# Nanobody recognition of a CRM domain protein

The target was a CRM domain-containing protein from Bacillota, possibly a single domain of a longer chain.

Target sequence: MLNNQDKKYLRGLAQNLSPLVQIGKSGLSMNVYDTLDTALEAHELVKVNLLKTAPLETREAAIECAANTHAEVVHIVGRTFILYRRSKENKLGLKK

Starting nanobody (VHH) sequence: QVQLQESGGGLVQPGGSLRLSCAASGGTLSDRPTSWVRQAPGEGREWVSSITASQGTTFYADSVKGRFTIARDNVKNTLYLLMDSLKSDDTAVYYCAKGAFRRNLDRVEHWGQGTQVTVSS

Computed backbone of the complex, before any changes:
Amino acid sequence: MLNNQDKKYLRGLAQNLSPLVQIGKSGLSMNVYDTLDTALEAHELVKVNLLKTAPLETREAAIECAANTHAEVVHIVGRTFILYRRSKENKLGLKK
Amino acid sequence: QVQLQESGGGLVQPGGSLRLSCAASGGTLSDRPTSWVRQAPGEGREWVSSITASQGTTFYADSVKGRFTIARDNVKNTLYLLMDSLKSDDTAVYYCAKGAFRRNLDRVEHWGQGTQVTVSS
Repeated sequence: MLNNQDKKYLRGLAQNLSPLVQIGKSGLSMNVYDTLDTALEAHELVKVNLLKTAPLETREAAIECAANTHAEVVHIVGRTFILYRRSKENKLGLKK
Repeated sequence: QVQLQESGGGLVQPGGSLRLSCAASGGTLSDRPTSWVRQAPGEGREWVSSITASQGTTFYADSVKGRFTIARDNVKNTLYLLMDSLKSDDTAVYYCAKGAFRRNLDRVEHWGQGTQVTVSS
């Protein structure tokens, strides 16, 4: 579980990220979860964007995606949210 | 500590039906995705079906779509797999898994001990 210091650090890193995953009209489909899992293992820190056609609210999507990918929500801004999950390689080097 | 116990396996003829149950203790099932995963003799693990945390959206492997139904009873804290139109290819040990979907089975927090399903031809 991320402490507040780690979340602050990760929010700083995330400012320069482009969205790697988009949620559209199909919502939280199996393809979204498969893509999230792959992106989280590869990058650990993933920005997700909800298109205007998405059938759910941003906070709802962030919470659901985090629960279903074993990730933590780092930040929610507008129609985007940032997820973090430690990979097997621990690429960002966070302890815990 | 969450513990998972499967039941409901057995010997069935092709075209038959079974209902598998997975009772959880020491924690809830609904806070993470829960899945059925099977392993046939001499083969690796094969994801069968998942149900998402909270909202309970269901997903199925192509090999079982239309024949199997996953369900979760949050009151009884139990995961089910209703298997219809069983085929010999469905013969396997079926495991209940908490914590991950198909592509993330390495992140499963808890596995059950498995229940044998045998479809005789």

The site was mostly helical, drawing on target residues from Met30 to Glu41 and from Glu60 to Thr69, with loop residues including Ser29, His70, Arg85 and Lys88. Numbering is sequential along each chain and follows no antibody scheme. All structures and outcomes here were predicted by computation, and none was measured. Each design was made from, and compared with, the best one so far, called the reference.

1. Phe59Val in the binder's CDR2 produced far looser predicted binding than the starting reference. The phenylalanine had rested against target Ser29, Met30 and Tyr33. The variant could not be placed reliably, but valine was probably too small to cover that patch.

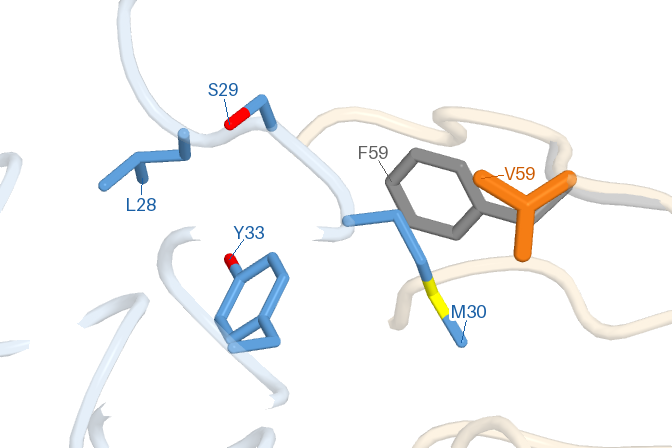
Phe59Val, overlaid on the earlier pose, with the old side chain gray, the new one orange, and target Leu28, Ser29, Met30 and Tyr33 blue. Only one of the repeated predictions is pictured each time, with dashes for its possible hydrogen bonds; only those that persist from model to model count as bonds in the text.

2. Binding was computed for Ser54Ile in CDR2, and the result was a large gain. Serine had only grazed target Glu64, whereas isoleucine lay against both Ile63 and Glu64, probably burying nonpolar surface on the helix. This design became the reference.

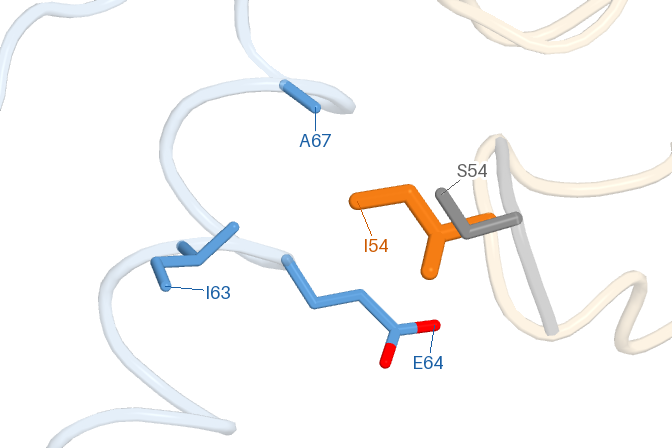
Ser54Ile beside target Ile63, Glu64 and Ala67.

3. As predicted by the model, Pro33Leu in CDR1 made binding stronger, and it was carried forward. Both residues contacted target Asn68, so the benefit may have come from adjustments nearby. Binder Thr52 gained contact with target Tyr33 and a hydrogen bond to Glu64, although binder Arg32 and Arg107 lost hydrogen bonds to the target backbone.

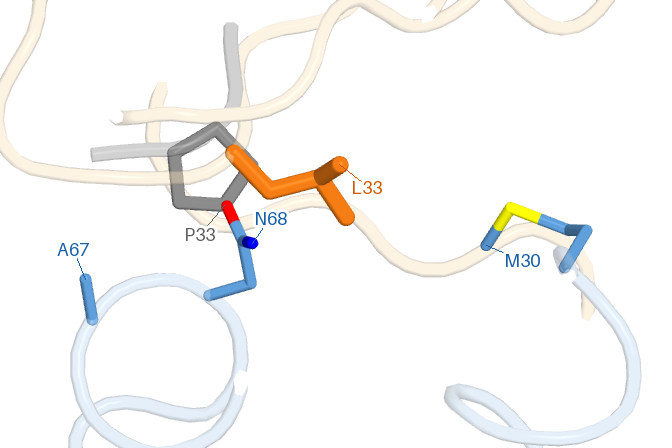
Pro33Leu with target Met30, Ala67 and Asn68.

4. Thr52Asn in CDR2 produced looser modelled binding than the reference. Asparagine formed a hydrogen bond to target Tyr33 but gave up threonine's bond to Glu64 and its contact with Asn68. The branched threonine seemed better shaped to bridge the two helices.

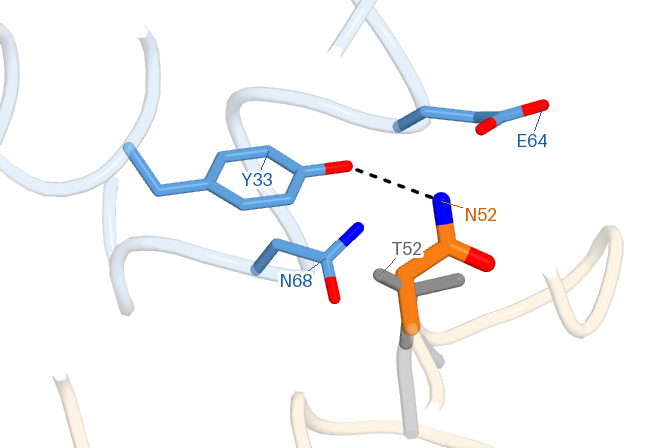
Thr52Asn with target Tyr33, Glu64 and Asn68.

5. For Gln55Tyr/Phe59Leu, both in CDR2, the computed result was a large loss of binding. Tyrosine lay against target Glu60 and Glu64 but lacked the earlier backbone hydrogen bond to Glu64. Leucine still met target Met30 and Tyr33 but no longer reached Ser29. Either mutation could have been responsible.

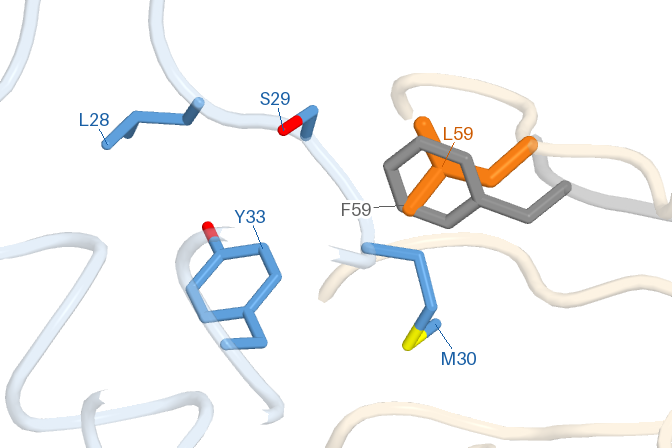
Phe59Leu with target Leu28, Ser29, Met30 and Tyr33.

6. Gln55Leu/Gly99Val was predicted to strengthen binding, and both mutations entered the reference. In CDR2, leucine preserved the contact and backbone hydrogen bond with target Glu64. In CDR3, valine brushed target Asn68, where glycine had made no lasting contact. Added nonpolar surface may have helped, but neither mutation was tested alone.

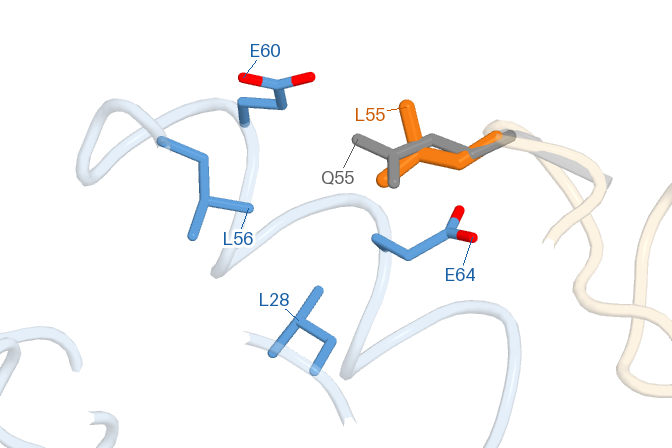
Gln55Leu with target Leu28, Leu56, Glu60 and Glu64.

7. Leu55His, compared with the new reference, loosened predicted binding. Histidine hydrogen-bonded to target Glu64, but binder Thr52 and Ile54 lost their bonds to that residue, as did binder Glu109 to target His70. The polar ring apparently disturbed a network that leucine had accommodated.

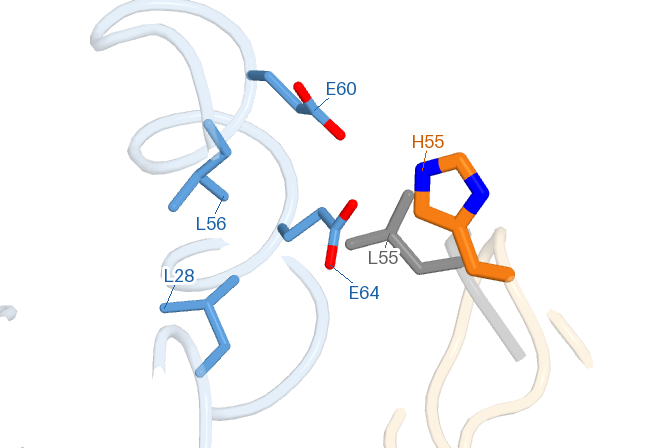
Leu55His with target Leu28, Leu56, Glu60 and Glu64.

8. Binding was modelled for Asp31Thr in CDR1, and the result was a loss. Both residues only skimmed target Ala67, so local contacts offered no explanation. Elsewhere, the salt bridge from binder Asp106 to target Lys88 disappeared.

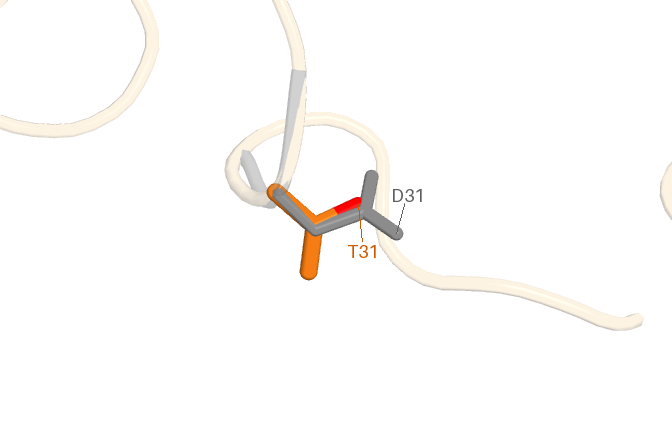
Asp31Thr, with no target residue near enough to be drawn.

9. On this prediction, Ala53Ile in CDR2 made binding far weaker. Isoleucine gained contact with target Ala67 but lost alanine's backbone hydrogen bond to Asn68. Its bulk may have prevented the loop from seating closely on the helix.

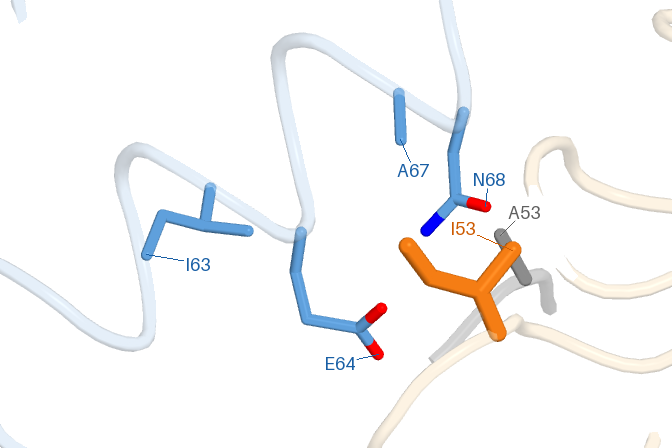
Ala53Ile with target Ile63, Glu64, Ala67 and Asn68.

10. Phe101Leu in CDR3 produced looser computed binding. The ring had spanned target Tyr33, Asp37 and Thr69, whereas leucine retained only Asp37 and added Met30. Binder Arg102 also lost its backbone hydrogen bond to target Asp34. A broad aromatic face probably fitted better between the helices.

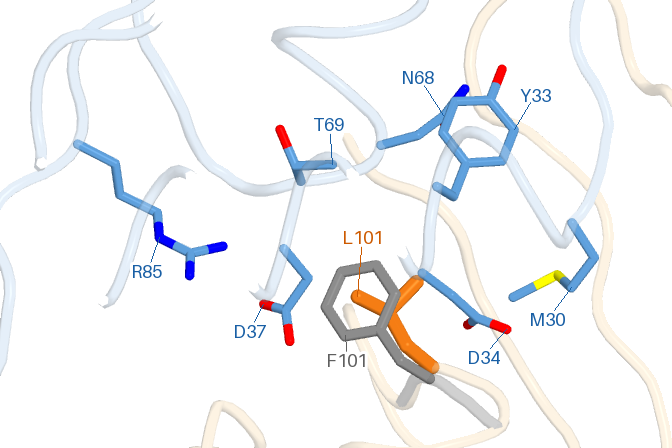
Phe101Leu with target residues including Met30, Tyr33, Asp37 and Thr69.

11. For Val99Gln/Asn104Lys in CDR3, the predicted result was a loss of binding. Glutamine reached target Thr69, but lysine forfeited asparagine's hydrogen bond to Asp37 and made only glancing contact there and at Thr38. A new salt bridge from binder Arg107 to target Asp37 evidently did not compensate. The effects of the two mutations were not separated.

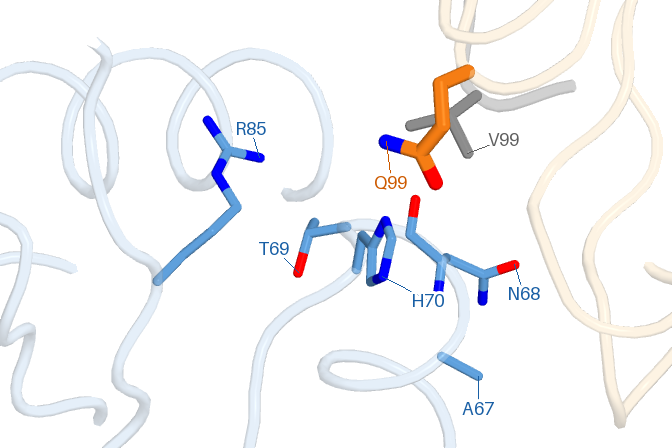
Val99Gln with target Ala67, Asn68, Thr69, His70 and Arg85.

12. Phe101Leu/Glu109Asp in CDR3 was predicted to weaken binding. Leucine again lost target Tyr33 and Thr69, while aspartate, one carbon shorter than glutamate, lost the hydrogen bond and contact with target His70. Since Phe101Leu was unfavorable alone, any cost of Glu109Asp remained uncertain.

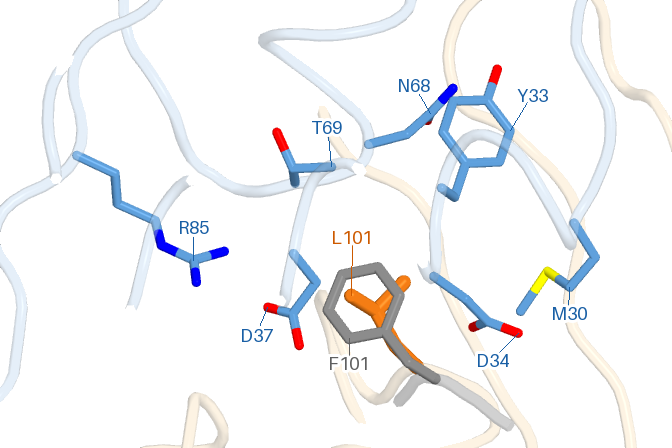
Phe101Leu in the double variant, with target residues including Met30, Tyr33, Asp37 and Thr69.

13. Arg103Tyr in CDR3 gave about equivalent modelled binding, and the reference was retained. Both side chains lay against target Asp34, suggesting that surface contact mattered more here than positive charge. Binder Glu109 lost its interactions with target His70 without an evident net cost.

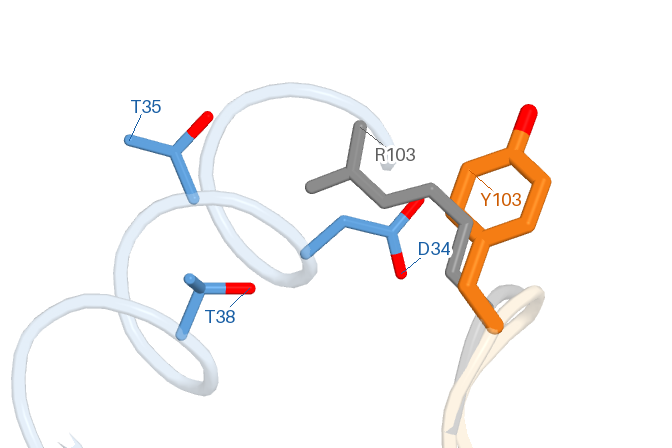
Arg103Tyr beside target Asp34, Thr35 and Thr38.

14. Binding was computed for Ala53Gln in CDR2, and the result was a large loss. The backbone hydrogen bond to target Asn68 survived, and the contacts did little to explain so large an effect. Taken with the isoleucine result, this suggested little room for a larger side chain, whether polar or nonpolar.

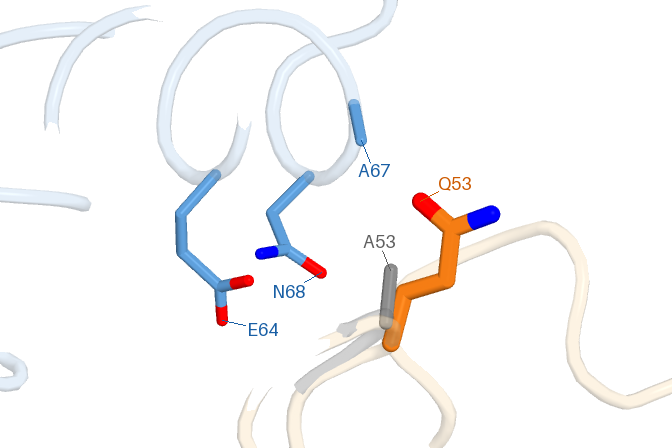
Ala53Gln with target Glu64, Ala67 and Asn68.

15. In the prediction, Arg102Asn/Asp106Val in CDR3 made binding far weaker. Arginine had contacted target Met30, hydrogen-bonded to Asn31 and formed a salt bridge with Asp34, while aspartate had paired with target Lys88. The variant's placement was unreliable. Removing two complementary charges was a plausible cause, though their separate shares were unknown.

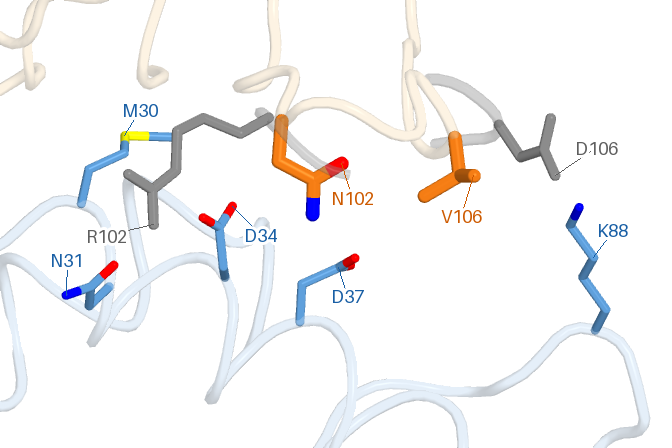
Arg102Asn/Asp106Val, overlaid on the earlier pose, with target Met30, Asn31, Asp34, Asp37 and Lys88.

16. Phe59Trp in CDR2 produced looser predicted binding. Tryptophan still covered target Ser29, Met30 and Tyr33, but binder Thr52 lost contact with Tyr33, and CDR3 lost a backbone hydrogen bond to target Asp34 and the salt bridge to Lys88. The larger ring may have shifted the binder, making phenylalanine the best fit among the sizes tried.

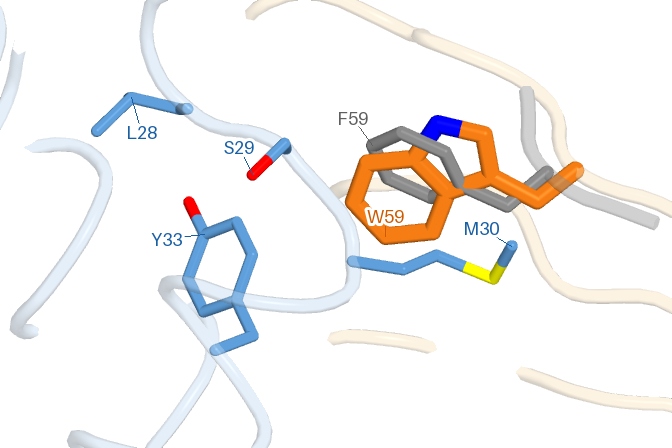
Phe59Trp with target Leu28, Ser29, Met30 and Tyr33.

17. For Arg103Asn in CDR3, the modelled result was a loss of binding. Asparagine scarcely reached target Asp34, which both arginine and tyrosine had covered. The position therefore appeared to need a large side chain, though not necessarily a charged one.

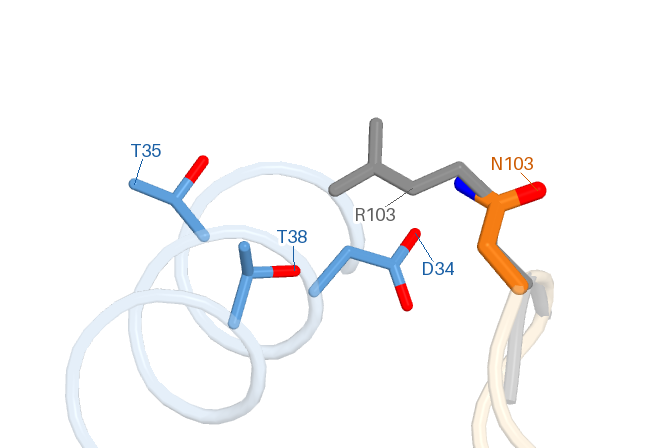
Arg103Asn beside target Asp34, Thr35 and Thr38.

The best design overall was design 6, carrying Pro33Leu/Ser54Ile/Gln55Leu/Gly99Val. It was predicted to bind far more strongly than the start, and its interface was modelled with confidence.

Final sequence: QVQLQESGGGLVQPGGSLRLSCAASGGTLSDRLTSWVRQAPGEGREWVSSITAILGTTFYADSVKGRFTIARDNVKNTLYLLMDSLKSDDTAVYYCAKVAFRRNLDRVEHWGQGTQVTVSS

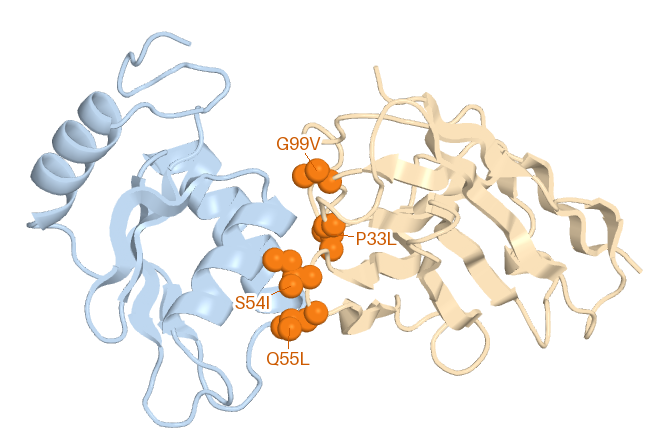
The final complex, with the target pale blue, the binder pale orange, and side chains that differ from the start as orange spheres.

The predictions favored a binder that laid nonpolar side chains along the target helix from Ile63 to Asn68 while preserving hydrogen bonds to it. Binder Ile54 gave the clearest gain, Leu33 also helped, and Leu55 and Val99 were favored as a pair. Beside them, threonine suited position 52 and a small alanine suited position 53. Phenylalanine was preferred at binder positions 59 and 101, where both rings met target Tyr33.

On the site's polar surface, the favored design paired binder Arg102 with target Asp34 and binder Asp106 with target Lys88, kept a large residue at 103, and hydrogen-bonded binder Asn104 to target Asp37. The predictions argued against enlarging binder position 53, resizing the ring at 59, shrinking 101 or 103, placing histidine at 55 or threonine at 31, and removing the charges at 102 and 106 together.